Side-chain replacements in a minibinder for a DNA methyltransferase

The starting design was a helical minibinder of 80 residues that rested its first and third helices against the target, the 6-O-methylguanine DNA methyltransferase DNA binding domain protein from Oxalobacter. All structures and binding outcomes described here were computed, not measured.

Target sequence: MNNKVLLPETCSAVVKTSFGSIGVLTQFGKVKAIHIFPGMFLEKMPHDALSAEAVRQIQHYLAKPGMRLDLPVDMDGMEIHRKIWMELMAIPCGEVKTYGELGSILHFSPKVISEACEANPLALYIPSHRAIAISGPKGPVGEGDPSHPLVRIKYWLLKHEGFLHV

Starting binder sequence: PSAEEVLEDVLTLPFGILLMPDRFKSYKEAKKKLRKLMTEKLKENGYEEGDEEFKIMFKIAEENFKRWKKKMVGDDDDDN

Predicted complex (target, then binder):
Amino acid sequence: MNNKVLLPETCSAVVKTSFGSIGVLTQFGKVKAIHIFPGMFLEKMPHDALSAEAVRQIQHYLAKPGMRLDLPVDMDGMEIHRKIWMELMAIPCGEVKTYGELGSILHFSPKVISEACEANPLALYIPSHRAIAISGPKGPVGEGDPSHPLVRIKYWLLKHEGFLHV
Amino acid sequence: PSAEEVLEDVLTLPFGILLMPDRFKSYKEAKKKLRKLMTEKLKENGYEEGDEEFKIMFKIAEENFKRWKKKMVGDDDDDN
């Protein structure tokens, strides 16, 4: 499934946050998607045990960053994207890497890194917010608007993790 | 909106500017765009350039732009 926006009504659970909402989709005993919605949606109680556990871990992360989400996931995607997602998962909380740095590590162009971040099916689990576009093609955030909702979410997450000091 | 909410909105601007592809033409151009956007944001929320709160929020945002640029892009000696 390409990068279609997951709708809140199709999620197995929806959690409110200070920056929007997070939806979780579970299928066949795996977490299929974790999506950050920029808008505020009505909370949806988890409809199965796995979505309840995913919500618990997400809420724990929102209260106190640092621990990696430990969930059975369905990390479906192109082999090149899965390699990039695995490298993203190696970036510690409170740190970032540029698309150029990731590209140098993996021998992919910064554009390919950007595309993998945009294709991330599991927000927070695959911490693509820790990858930043400093030069070259723009990342998965909005069309050059510094006030775009996706920029604000990335700001919040990096501040929450302690990378950005106010 | 509260002053805290306005400050949070203003603070996203220095971060957002650093993520824009065309900001790398020069540091001076990025800073000029940031100052314009911050002025617009503060005025939209009822602050004027002479207000103490305007000056405080503006200063905080500029200081964070400098710190975050250094952390995200690295030390910059080419202006010397």

On the binder's first helix, Phe15 lay among the target's Val151, Lys154, Tyr155, Leu158 and Leu164, while Glu8 and Asp9 formed salt bridges to target Lys159 and Arg152. The third helix laid Trp68 against target Tyr155 and Leu164 and made hydrogen bonds to the backbone of a target loop. This design was the first running best.

1. The first variant changed binder phenylalanine 15 to leucine, replacing the ring that touched target Val151, Lys154, Tyr155, Leu158 and Leu164. It was predicted to bind far more weakly. No reliable placement on the target emerged. The smaller leucine probably filled this broad hydrophobic site too poorly to hold an otherwise unchanged binder.

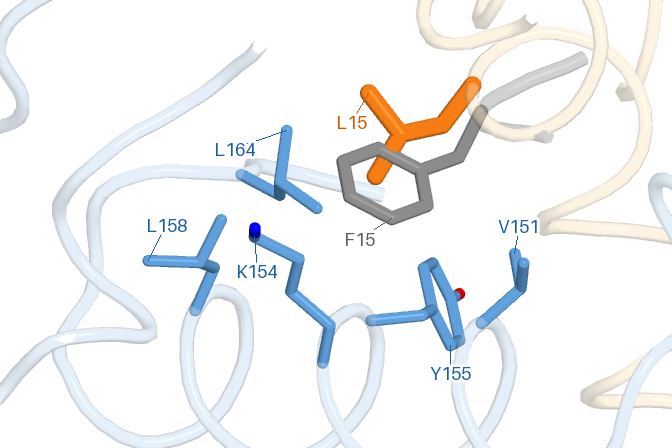
Binder phenylalanine 15 (old side chain, gray) to leucine (new, orange), overlaid on the earlier pose beside target Val151, Lys154, Tyr155, Leu158 and Leu164 (blue). Throughout, dashed lines are the polar contacts of just the one model drawn; the text follows the consensus of the predictions, so the two can differ.

2. Changing binder tryptophan 68 to methionine replaced a residue that lay against target Tyr155 and Leu164 and hydrogen-bonded to the His165 backbone. The modelled interaction got much weaker. Methionine kept only Tyr155, and binder Leu11 and Met20 lost touch with target Val166 and Gly144, respectively. The indole likely mattered because it combines a wide nonpolar face with a hydrogen-bond donor.

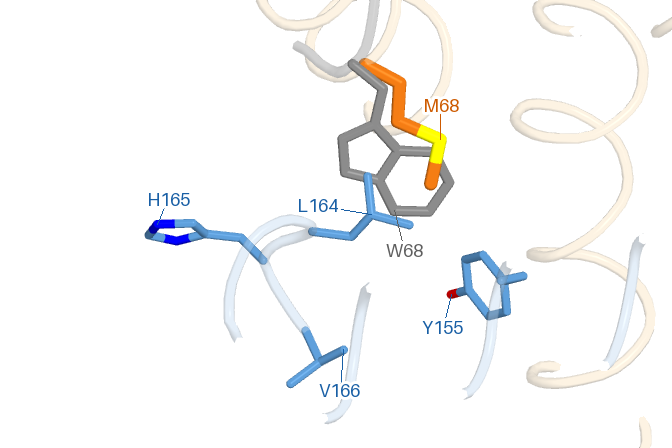
Binder tryptophan 68 to methionine, with target Tyr155, Leu164, His165 and Val166.

3. This variant combined binder phenylalanine 15 to leucine, isoleucine 17 to valine and lysine 33 to tyrosine. Phe15 had occupied the site around target Tyr155, Ile17 had touched target Pro146, and Lys33, on the second helix, had no lasting partner. The combination underperformed severely in silico. It yielded no dependable pose, perhaps because two hydrophobic contacts were trimmed at once, although the change at position 15 had been very costly by itself.

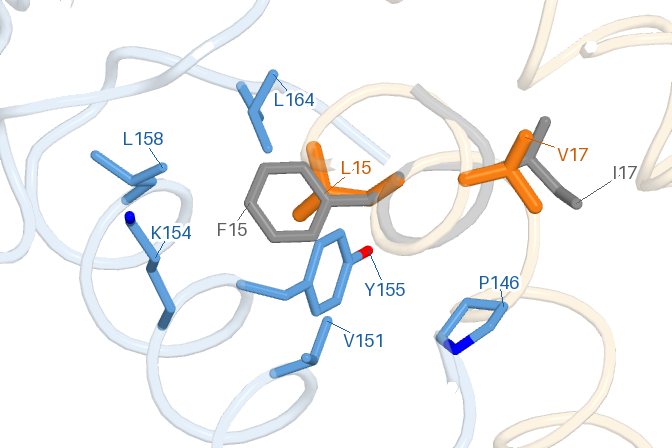
Binder phenylalanine 15 to leucine and isoleucine 17 to valine, with target Pro146, Val151, Lys154, Tyr155, Leu158 and Leu164.

4. On the binder's second helix, leucine 37 to isoleucine altered a residue that only grazed target Pro146. The replacement was predicted to diminish binding. Isoleucine actually met Pro146 more fully, so the contacts did not explain the result. Its branch near the backbone may have suited the helix less well.

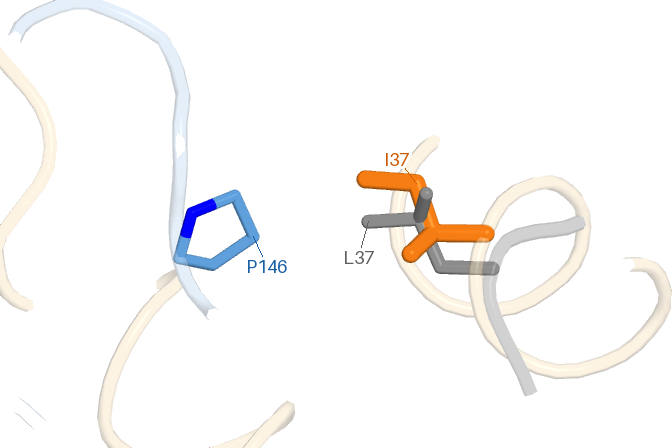
Binder leucine 37 to isoleucine, with target Pro146.

5. Binder threonine 12 to valine came together with phenylalanine 15 to leucine and lysine 33 to tyrosine. Thr12 had rested on target Arg152 and Tyr155, next to the Phe15 site, while Lys33 had no steady contact. This variant was predicted to bind more tightly and became the running best, carrying all three replacements forward. Val12 added target Val151, Leu15 kept the old partners except Leu158, and Tyr33 brushed target Pro146. Binder Glu8 also settled against target Tyr155 and hydrogen-bonded to it. Exchanging a hydroxyl for a methyl at position 12 may have compensated for the smaller leucine one turn away, but valine was never tested alone.

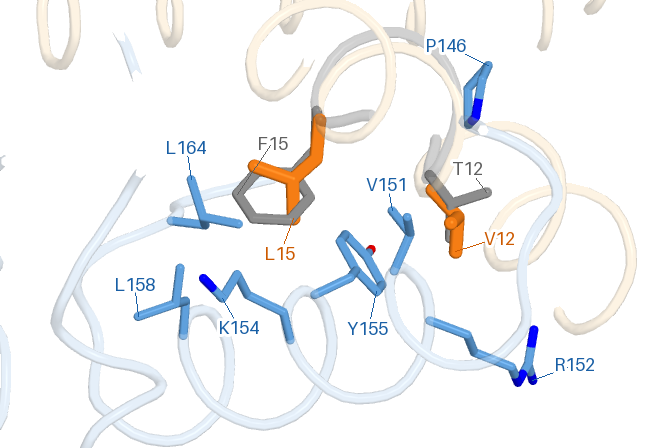
Binder phenylalanine 15 to leucine and threonine 12 to valine, with target residues including Val151, Arg152, Lys154 and Tyr155.

6. Next came binder leucine 19 to phenylalanine, at a position touching target Ile132. By the model, this variant was less likely to bind than the new running best. The ring kept Ile132 and reached target Lys154, but binder Leu15 lost its own contact with that lysine. The added bulk seemed to compete with a neighbor for the same surface.

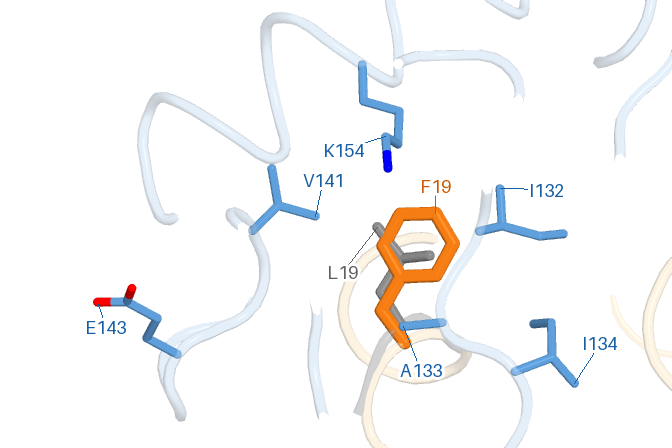
Binder leucine 19 to phenylalanine, with target residues including Ile132, Ala133, Ile134 and Lys154.

7. Binder leucine 19 to isoleucine, methionine 20 to isoleucine and lysine 71 to tyrosine were tried together. Leu19 had touched target Ile132, Met20 had touched target Pro146, and Lys71 had lain along target Phe163 while hydrogen-bonding to its backbone. The modelled interaction became far weaker. The binder found no convincing position. Adjacent branched residues may have strained the first helix, or tyrosine may have forfeited the hydrogen bond.

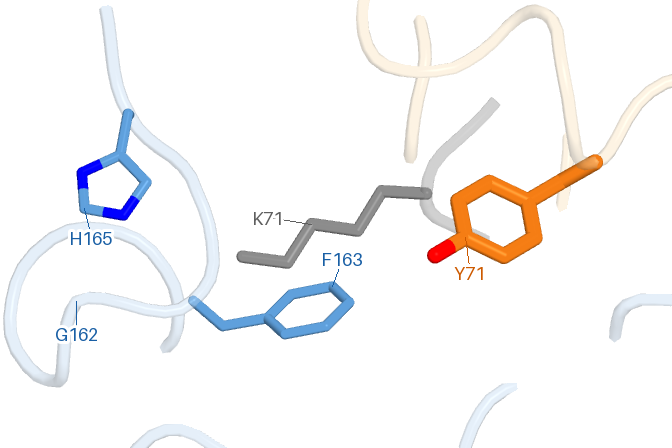
Binder lysine 71 to tyrosine, overlaid on the earlier pose beside target Gly162, Phe163 and His165.

8. Another variant changed binder glutamate 8 to glycine, arginine 67 to leucine and lysine 71 to phenylalanine. Glu8 had engaged target Tyr155 and Lys159, while Arg67 and Lys71 had hydrogen-bonded to the target backbone at His165 and Phe163. The set was predicted to diminish binding sharply. No trustworthy complex was obtained. None of the new side chains could supply those polar bonds, a plausible cause that could not be assigned to any one position.

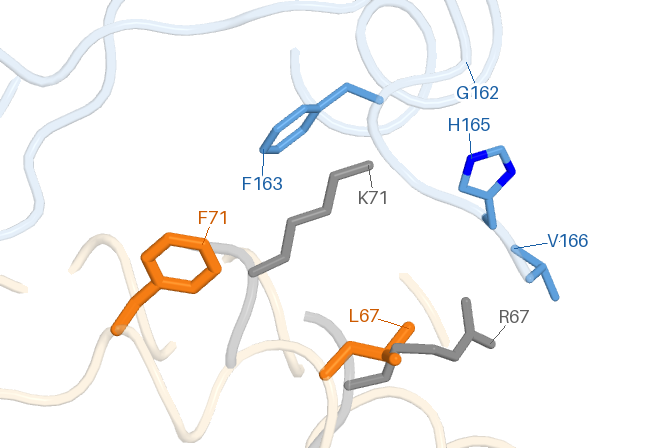
Binder lysine 71 to phenylalanine and arginine 67 to leucine, overlaid on the earlier pose beside target Gly162, Phe163, His165 and Val166.

9. Binder aspartate 9 to glutamate accompanied valine 12 to isoleucine and methionine 72 to isoleucine. Asp9 had paired with target Arg152, Val12 had touched target Val151, Arg152 and Tyr155, and Met72 had covered target Ile132, Ile134 and Phe163. The variant underperformed in silico. Each new residue kept the same partners, but binder Pro21 lost target Ala133 and binder Val73 lost target Ile134. The altered shapes may have nudged the binder away from that loop.

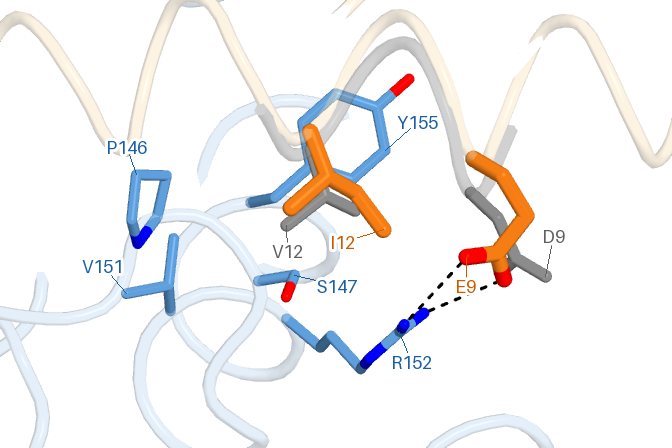
Binder valine 12 to isoleucine and aspartate 9 to glutamate, with target Pro146, Ser147, Val151, Arg152 and Tyr155.

10. Within the binder's first helix, valine 10 to leucine joined isoleucine 17 to valine and aspartate 22 to glycine. Val10 had no regular partner, Ile17 had rested on target Pro146, and Asp22 had skimmed target Ser135 and Gly136. The model rated this variant much less likely to bind. Its placement was unresolved. Glycine may have loosened the helix, or valine may have fallen short of Pro146, but neither effect was isolated.

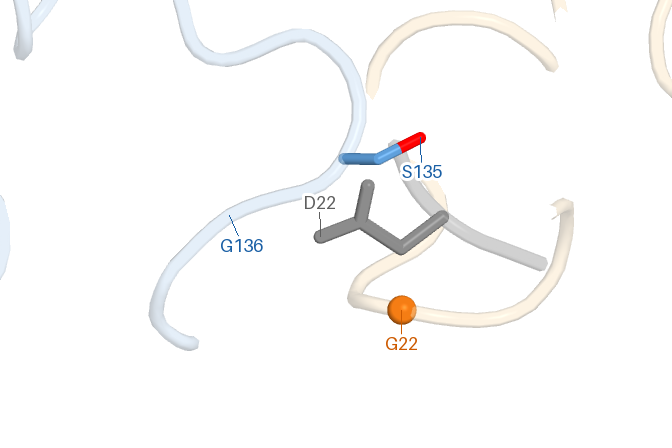
Binder aspartate 22 to glycine, with target Ser135 and Gly136.

11. Binder proline 21 to phenylalanine replaced a residue seated against target Ala133, Ile134 and Ser135. The replacement was predicted to boost binding and was carried forward in a new running best. Phenylalanine made no persistent contact with the target, so direct contacts did not explain the gain. Proline lacks the backbone amide hydrogen that a helix uses, and its removal may have let the first helix take a more favorable shape.

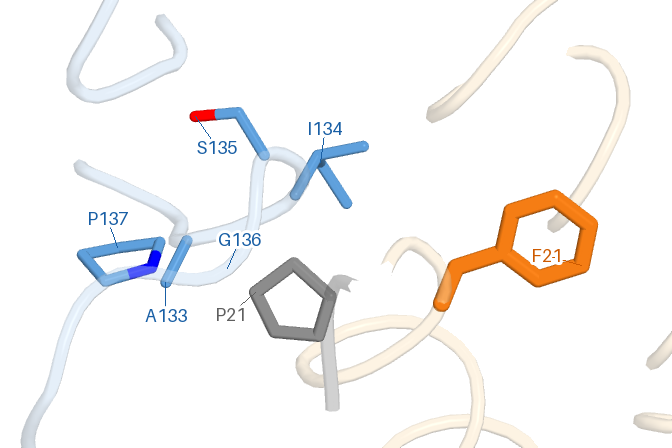
Binder proline 21 to phenylalanine, with target Ala133 through Pro137.

12. On the binder's third helix, glutamate 53 to leucine changed a residue with no stable target partner. Predicted binding stayed about the same, and the running best was retained. Leucine also stayed clear of the target, which probably explained the indifference to charge here.

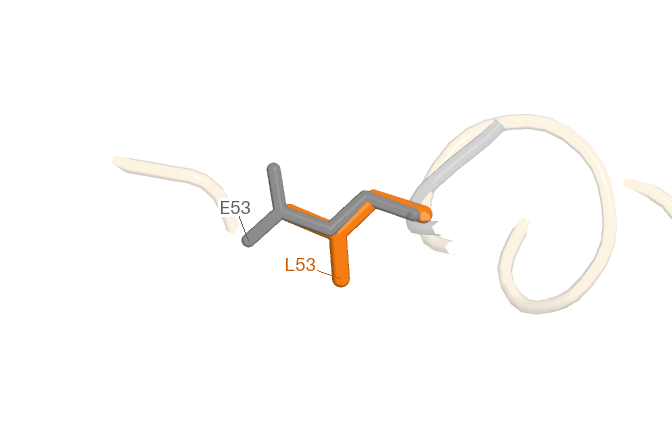
Binder glutamate 53 to leucine, with no target residue near enough to be drawn.

13. Binder leucine 19 to glutamate put a charge where leucine by then touched target Ile132, Val151 and Lys154. The variant roughly matched the running best in silico and was not kept. Glutamate lay against target Ala133 and Lys154, with a hydrogen bond to the backbone of the former and a salt bridge to the latter. Binder Met20, Asp22 and Arg23 gained contacts with target Gly144, Ile134 and Gly139, respectively. These gains apparently just offset the lost hydrophobic contacts and the cost of stripping water from a charge.

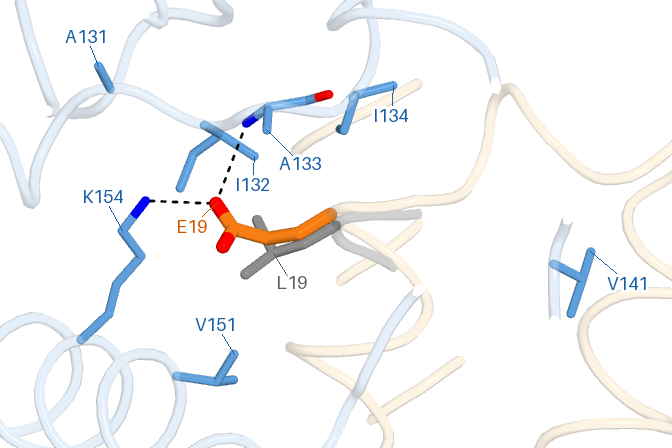
Binder leucine 19 to glutamate, with target residues including Ile132, Ala133, Val151 and Lys154.

14. Binder arginine 23 to histidine replaced a positive residue lying near the likewise positive target Lys138. The modelled interaction was essentially unchanged, so arginine stayed. Histidine hydrogen-bonded to the backbone of target Gly136, and binder Met20 gained target Gly144. Water may have screened both the old repulsion and the new bond.

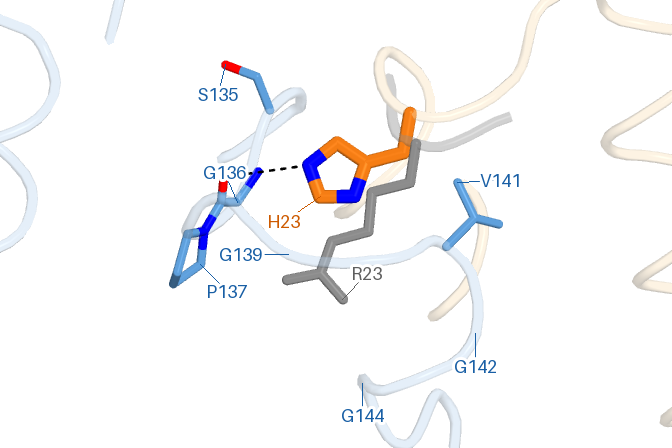
Binder arginine 23 to histidine, with target residues including Ser135, Gly136, Pro137 and Gly144.

15. Binder leucine 18 to valine, aspartate 22 to tyrosine and arginine 23 to glycine came as a set. Leu18 had lightly touched target Ile134, Asp22 had grazed target Ile134 and Gly136, and Arg23 had sat near target Lys138. This variant was predicted to bind much more weakly. The model could not place it with confidence. Because the old contacts were slight, a disturbed helix or crowding by tyrosine seemed likelier causes than lost contacts.

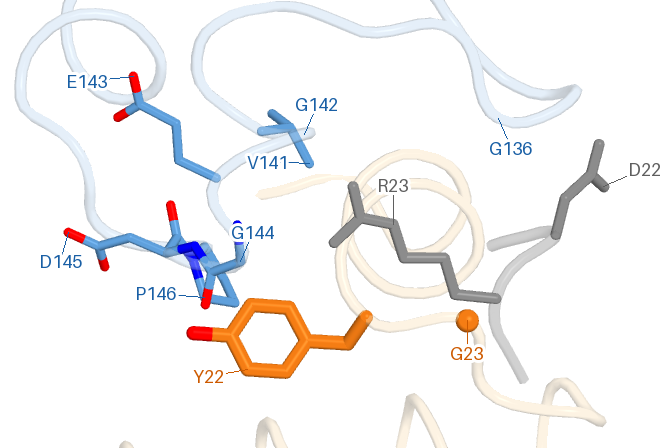
Binder aspartate 22 to tyrosine and arginine 23 to glycine, overlaid on the earlier pose beside target Gly136 and Val141 through Pro146.

The overall best was variant 11, which carried threonine 12 to valine, phenylalanine 15 to leucine, proline 21 to phenylalanine and lysine 33 to tyrosine. It was predicted to bind far more tightly than the starting design, through a confidently modelled interface.

Final binder sequence: PSAEEVLEDVLVLPLGILLMFDRFKSYKEAKKYLRKLMTEKLKENGYEEGDEEFKIMFKIAEENFKRWKKKMVGDDDDDN

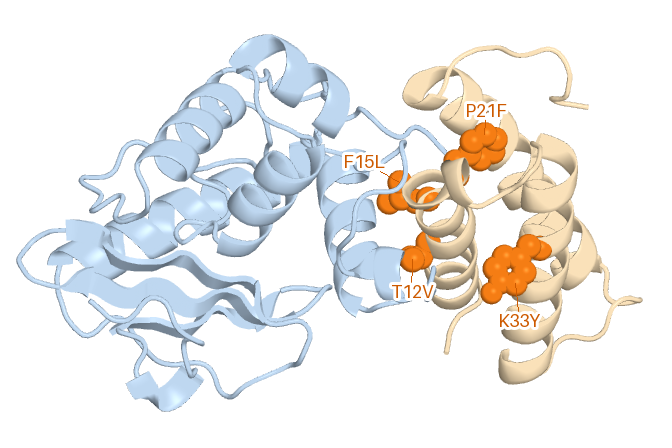
The whole final complex, with the target pale blue, the binder pale orange and the side chains that differ from the start as orange spheres.

The predictions favored a binder that presented a nonpolar strip of Leu11, Val12 and Leu15 to the target helix bearing Val151 and Tyr155, with acidic residues at binder positions 8 and 9 to meet target Lys159 and Arg152. Leucine served at position 15 only in the company of both Val12 and Tyr33. Binder Leu13, Ile17, Met20 and Leu37 formed a second hydrophobic group around target Pro146. Position 19 accepted leucine or glutamate, and position 21 did better with phenylalanine than with proline.

On the binder's third helix, the predictions favored tryptophan at 68 over methionine. The best design also kept the hydrogen-bond donors Arg67 and Lys71 facing the target backbone at His165 and Phe163, and the nonpolar Met72 and Val73 against target Ile134. The model argued against an unaccompanied leucine at binder position 15, phenylalanine at 19 and isoleucine at 37. With less certainty about the individual causes, it also disfavored combinations that removed the polar anchors or put glycine into the first helix.